Target, a 16S rRNA (guanine(966)-N(2))-methyltransferase from Geminocystis sp. NIES-3709: MLVNLNAPNQLFIAIKIINFQLLISMRIYGNREIKTLSGKDTRPTTSKVREALFNIWRDEIESASWLDLCAGNGTMGAEALCRGVLEAVAIEKSSIACQIIRENWQKVATKDQKFKVLRGDILERLKSLKGEKFDLIYFDPPYHCDFYDRVLDIITDYQLLQGQIAVEYDPRKSKIKDQQKLQLIQTKFYGNIAINFYQN

Starting nanobody: QVQLQESGGGLVQPGGSLRLSCAASGSILRILEMGWYRQAPGKQREQVATIFSSGRIEYADSVKGRFTISRDNAKNTVYLQMNSLKPEDTAVYYCNAVYEDPDGDFANSWGQGTQVTVSS

Here is the predicted structure of the unmutated complex.
């Protein structure tokens, strides 16, 4: 398919198929290459959200601890590692996604950067983090998710947050209740997607 | 928590040899990959050699034919035999591992580094 090699909007060339999904390459901060399964991470809106989030957090990222909830292919945590977090932790249910996260984060991690990839149900694995604190938490569940409030309750009850949490949702499909223990700082919109930023 | 301990660095003349070792300790179900990275002042870190659980080995082009990585699974230890050393091999060498812990979670660990200096 030589015709598509000159298309100005193509983001990658390398293709590998895993469980009927395409494993593709994408570029992140510092021109670093990572792998992701085809879909959300390669859309222009997702790239814009990532760029905006890290611009908002640019003064918070260096030496921070990062928690990635429903991490998917680990794209946001990989960006955080490239920008200088000292620790990145992911919770992800899919075994295949966890392997992709591990490979991506190992590829970008440098000395003194630690990562951990927790496989399992988010409500259960969050509780295993009791006693830990994170400067930055990113929470991007499936848009039909009905456990936003339960996750936020665990985060506050277990005191896991010491900086900010960003929660991505589709306001046409999900509602997040007013939080009693978290202060909503701002909401940002990118097309049909909203991101709520909270702090203690 | 898994800790990595490097040893074997030092000062050597061009053309000489050194053998680095790195022992992993702590709660490990299995090591997925283990190996060596290096970083000279003002430069980005680079992969030197990695051995995977499958037995597959990767080397940086700059060290192929001169360096050999091996492992001792009974001791959770990896070795780097460095022959025909050149001044451009001067760097801090860091052991790195990616492992699965007993809960089935993935994590990495870095050693503190060992200095290798090749000077005439």
């Amino acid at each position: 398919m030589l015709v598509n090699l000159n298309a100005p909007n193509q983001l990658f060339i390398a293709i590998k198929i895993i469980n009927f999904q395409l494993l593709i390459s994408m570029r992140i901060y510092g021109n670093r290459e990572i792998k992701t399964l085809s879909g959300k991470d390669t859309r222009p809106t997702t790239s814009k959200v990532r760029e905006a989030l890290f611009n908002i957090w640019r003064d918070e990222i260096e030496s921070a601890s990062w928690l990635d909830l429903c991490a998917g292919n680990g794209t946001m945590g990989a960006e955080a590692l490239c920008r200088g977090v000292l620790e990145a932790v992911a919770i992800e249910k899919s075994s295949i996604a966890c392997q992709i996260i591990r490979e991506n984060w190992q590829k970008v991690a440098t000395k003194d950067q630690k990562f951990k990839v927790l496989r399992g149900d988010i409500l259960e694995r969050l509780k295993s983090l009791k006693g830990e604190k994170f400067d930055l938490i990113y929470f991007d569940p499936p848009y039909h998710c009905d456990f936003y409030d339960r996750v936020l309750d665990i985060i506050t009850d277990y005191q896991l947050l010491q900086g900010q949490i960003a929660v991505e949702y589709d306001p046409r499909k999900s509602k997040i209740k007013d939080q009693q223990k978290l202060q909503l700082i701002q909401t940002k919109f990118y097309g049909n997607i909203a991101i709520n930023f909270y702090q203690n | 928590q898994v800790q990595l301990q490097e040893s074997g660095g030092g000062l050597v003349q061009p053309g000489g040899s050194l053998r680095l070792s790195c022992a992993a300790s702590g709660s490990i179900l299995r090591i997925l990959e283990m190996g060596w990275y290096r970083q000279a002042p003002g430069k980005q870190r680079e992969q030197v050699a990695t051995i995977f659980s499958s037995g597959r080995i990767e080397y940086a082009d700059s060290v192929k034919g001169r360096f050999t990585i091996s492992r001792d699974n009974a001791k959770n230890t990896v070795y780097l035999q460095m022959n025909s050393l050149k001044p451009e091999d001067t760097a801090v060498y860091y052991c790195n591992a990616v492992y699965e812990d007993p809960d089935g979670d993935f994590a990495n660990s870095w050693g503190q580094g060992t200095q290798v200096t090749v000077s005439s």

The site spans a target helix carrying R102 and Q106, the following loop, and a strand running from K114 to R119. The nanobody meets it mainly through CDR3, helped by CDR1 and the framework. Each chain is numbered sequentially, without an antibody numbering scheme.

All structures and mutation effects here are inferred from computation, and none is measured. Each trial mutates the template, the best nanobody so far.

## Trial 1

What do D105M and F106Y do in CDR3?

Prediction: They strongly destabilize the complex, leaving no reliable pose. The binder's D105 had paired with target R125, and its F106 lay against target C98, Q99, R102 and V117. The lost charge or the added hydroxyl could be responsible.

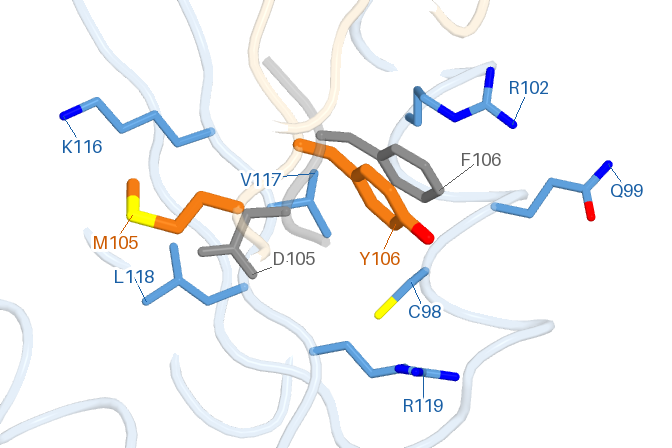
D105M and F106Y near target R102, V117 and L118, with old side chains gray, new ones orange and target residues blue. Dashes in these pictures mark polar contacts in a single prediction; a bond that most other predictions lack is treated as absent in the text.

## Trial 2

How does F106D fare alone?

Prediction: It is favorable. Aspartate gives up the ring's packing on target C98, Q99 and V117, but keeps the backbone hydrogen bond to V117 and forms a salt bridge with R102. Charge pairing appears to outweigh hydrophobic contact here. F106D enters the template.

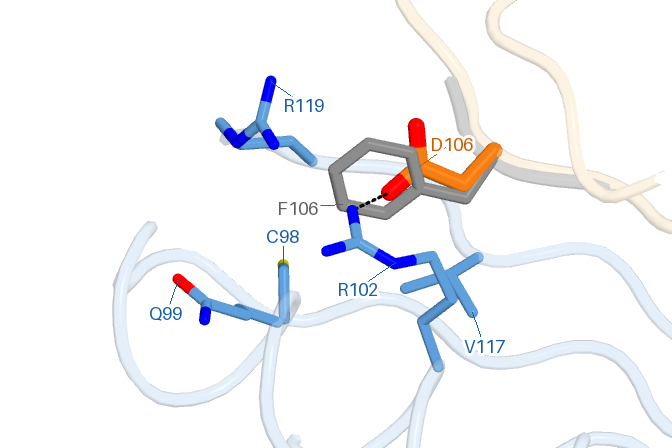
F106D with target R102, V117 and R119.

## Trial 3

What follows from D101W in CDR3?

Prediction: The complex is greatly destabilized, with no dependable pose. The aspartate had formed a salt bridge with target K116. Tryptophan removes that charge and adds bulk the loop may not accommodate.

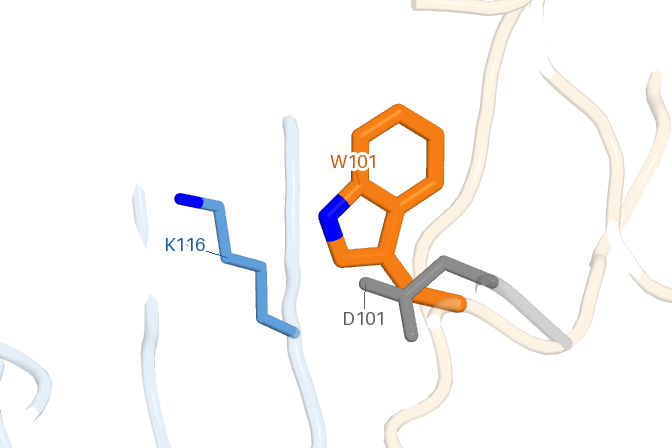
D101W with target K116.

## Trial 4

What about N96D with N108H?

Prediction: The pair is highly unfavorable, and no convincing pose emerges. The binder's N96 had hydrogen-bonded to target Q106, and its N108 to the backbone of target Q113 and F115. Either substitution could upset this polar network.

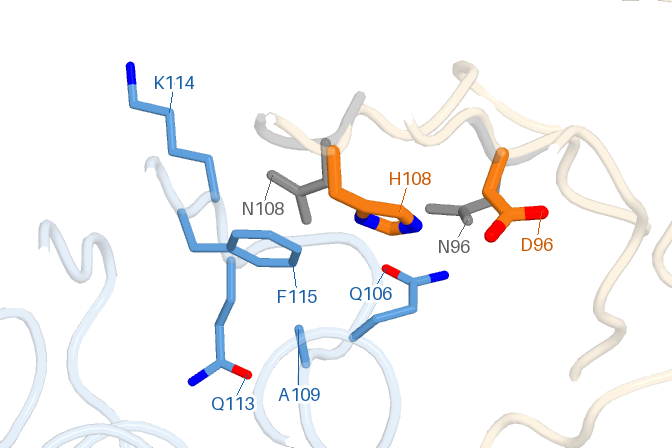
N96D and N108H laid onto the template's pose, near target Q106, Q113 and F115.

## Trial 5

How does the complex respond to D105M and D106W?

Prediction: It is sharply destabilized. Methionine still touches target K116 and L118, and tryptophan recovers the original phenylalanine's packing. However, the salt bridges to target R125 and R102 disappear, as does the one from binder D101 to K116. Packing seems a poor substitute for these charges.

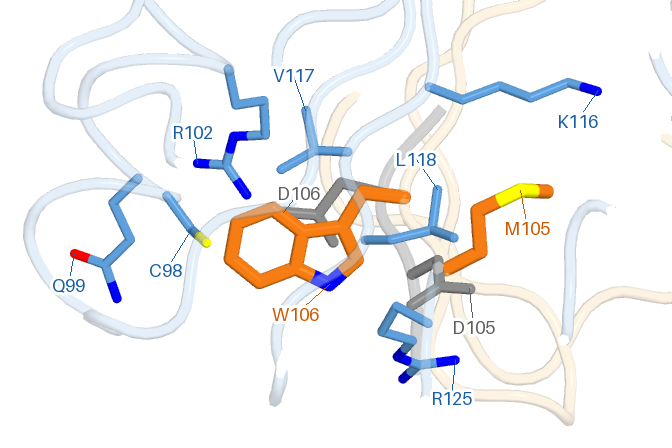
D105M and D106W with target R102, L118 and R125.

## Trial 6

What happens with D101E and D106N?

Prediction: They are unfavorable. Glutamate keeps the salt bridge to target K116, while asparagine exchanges the one to R102 for a hydrogen bond. The missing charge is the likelier cause, though it is not tested separately.

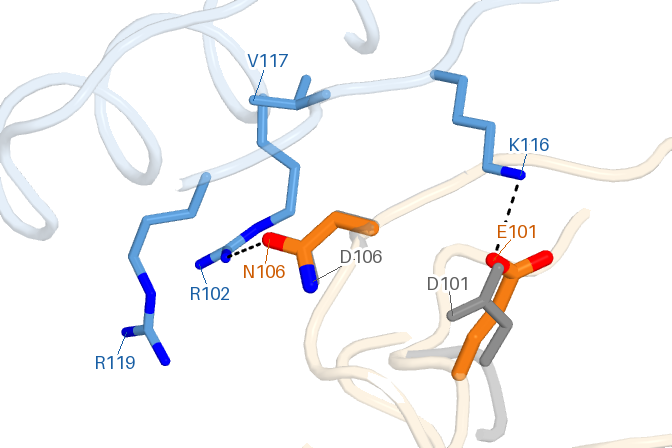
D101E and D106N with target R102 and K116.

## Trial 7

What is the effect of L32F in CDR1 with E100Q in CDR3?

Prediction: Together they stabilize the complex. Phenylalanine rests on target R102 as leucine did, and binder position 100 makes no lasting contact before or after. A flat ring may suit the arginine, but the contacts do not explain the gain. Both mutations are carried forward.

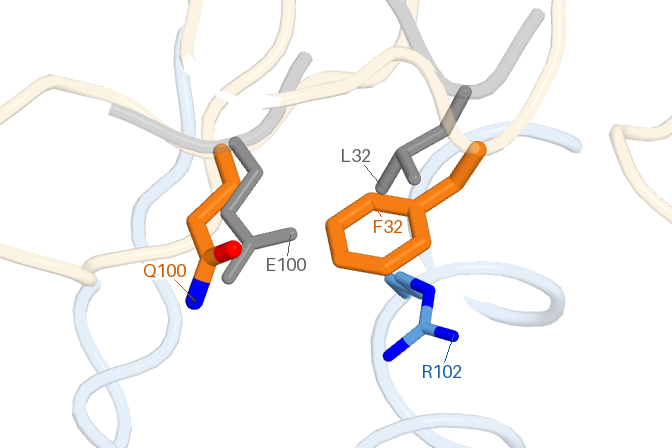
L32F and E100Q, with target R102.

## Trial 8

How do E58W in CDR2 and N108W fare?

Prediction: They are very unfavorable, and the nanobody finds no reliable placement. Its E58 had paired with target K107. Tryptophan cannot make that salt bridge, and at binder position 108 it may crowd the target strand.

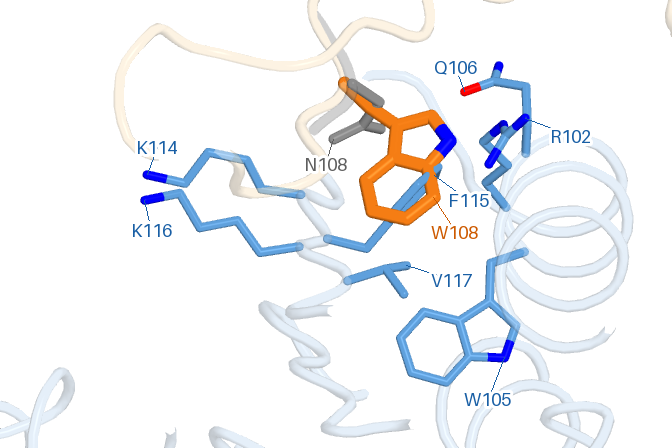
N108W laid onto the template's pose, near target Q106, K114 and F115.

## Trial 9

What do R56Y in CDR2 and N96G bring?

Prediction: They bring a large destabilization and no trustworthy pose. Tyrosine lacks the charge that paired binder R56 with target E103, and glycine has no side chain to rest on target Q106. Either loss may matter.

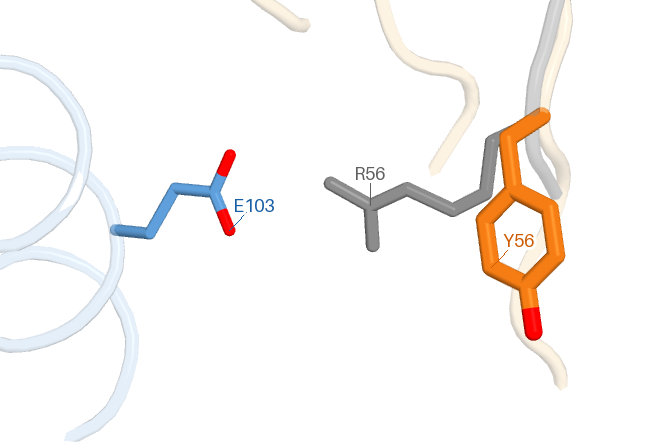
R56Y laid onto the template's pose, beside target E103.

## Trial 10

What if D101E accompanies N108L?

Prediction: The complex is heavily destabilized, its pose uncertain. Glutamate retains the charge that faced target K116. Leucine is close to asparagine in size, but its side chain cannot hydrogen-bond to the target backbone, making it the likelier culprit.

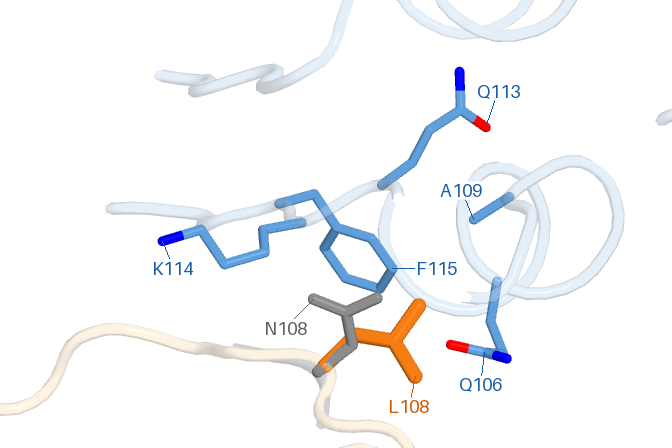
N108L laid onto the template's pose, near target Q113 and F115.

## Trial 11

And if D101E accompanies A107P in CDR3?

Prediction: The combination is unfavorable. Binder position 101 loses its hold on target K116, which pairs with binder D105 instead. Proline, like alanine, only grazes target F115 and K116, and might strain the loop. The contacts leave the cause unclear.

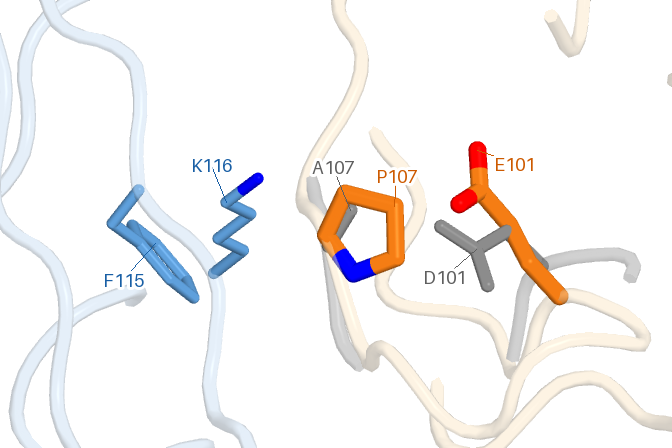
A107P and D101E with target F115 and K116.

## Trial 12

What comes of F32E and N108M?

Prediction: They destabilize the complex severely, and no credible pose remains. Glutamate could in principle pair with target R102, but it removes the ring packed there. Methionine lacks the amide that suited the backbone of target Q113 and F115.

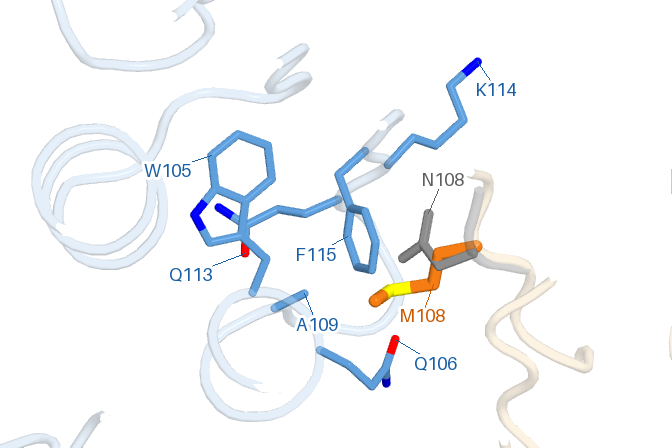
N108M laid onto the template's pose, near target Q113 and F115.

## Trial 13

How do E33Q in CDR1 and A107V compare with the template?

Prediction: They are favorable. Valine packs against target K116, which alanine only brushed, while glutamine stays at the fringe and may ease repulsion from target E103. Binder N108 gains a hydrogen bond to target Q106. Binder D101 loses its bridge to K116, so that pairing appears dispensable. Both mutations join the template, with the credit unresolved.

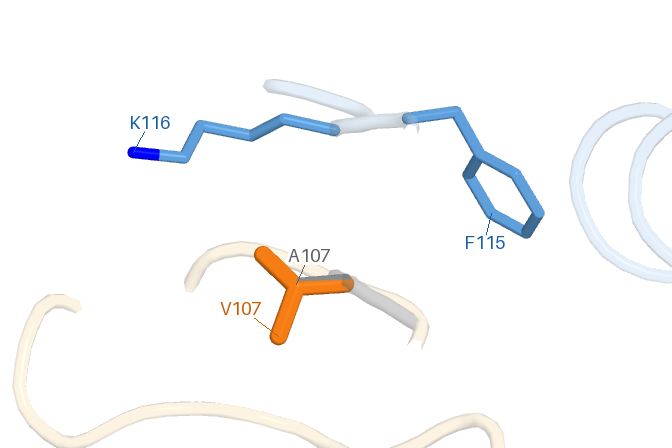
A107V with target F115 and K116.

## Trial 14

What does F52H do in CDR2?

Prediction: It is strongly unfavorable. Phenylalanine had packed on target E103, whereas histidine makes no steady contact. The binder also loses its R56 bridge to E103 and its N108 bond to target Q106, despite gains at its Y37 and D101. The ring may help seat the wider interface.

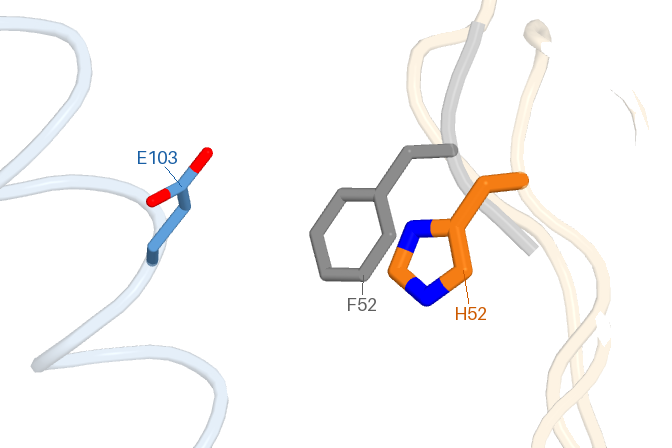
F52H with target E103.

## Trial 15

What do D101E and D106N do on the current template?

Prediction: This time the destabilization is large, with no reliable pose. Binder D101 hardly reaches target K116 in this template, while binder D106 bridges both R102 and R119. Neutralizing D106 therefore plausibly costs more than before.

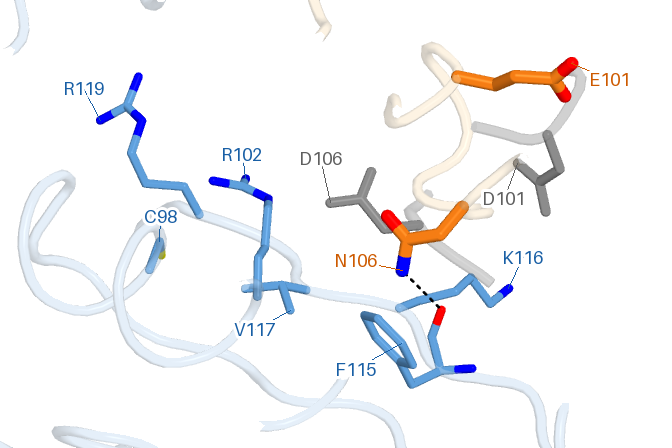
D101E and D106N with target R102, K116 and R119.

## What the predictions favor

The best design comes from trial 13. It carries L32F, E33Q, E100Q, F106D and A107V, and its complex is predicted to be far more stable than the starting one.

Final nanobody: QVQLQESGGGLVQPGGSLRLSCAASGSILRIFQMGWYRQAPGKQREQVATIFSSGRIEYADSVKGRFTISRDNAKNTVYLQMNSLKPEDTAVYYCNAVYQDPDGDDVNSWGQGTQVTVSS

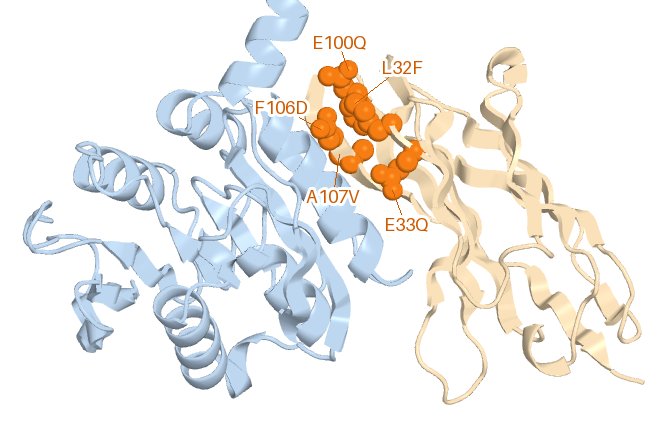
The final complex, with the target pale blue, the binder pale orange and the mutated side chains as orange spheres.

The predictions favor an acidic CDR3 lying along the target's basic strand. Binder D106 pairs with target R102 and R119, and its advantage over phenylalanine is shown in isolation. Beside it, binder D105 pairs with target R125 and V107 packs on K116.

Small amides appear to suit binder positions 96 and 108, which bond to target Q106, with N108 also holding the target backbone. Every variant at these positions fares much worse, though always with a second mutation.

Around the helix, the favored binder has F32 on target R102, and F52 and R56 on target E103. Its framework residues R45, Y94 and W110 cover the target loop.

The predictions argue against neutralizing binder D105 or D106, replacing N96 or N108, and introducing tryptophan at 101 or histidine at 52.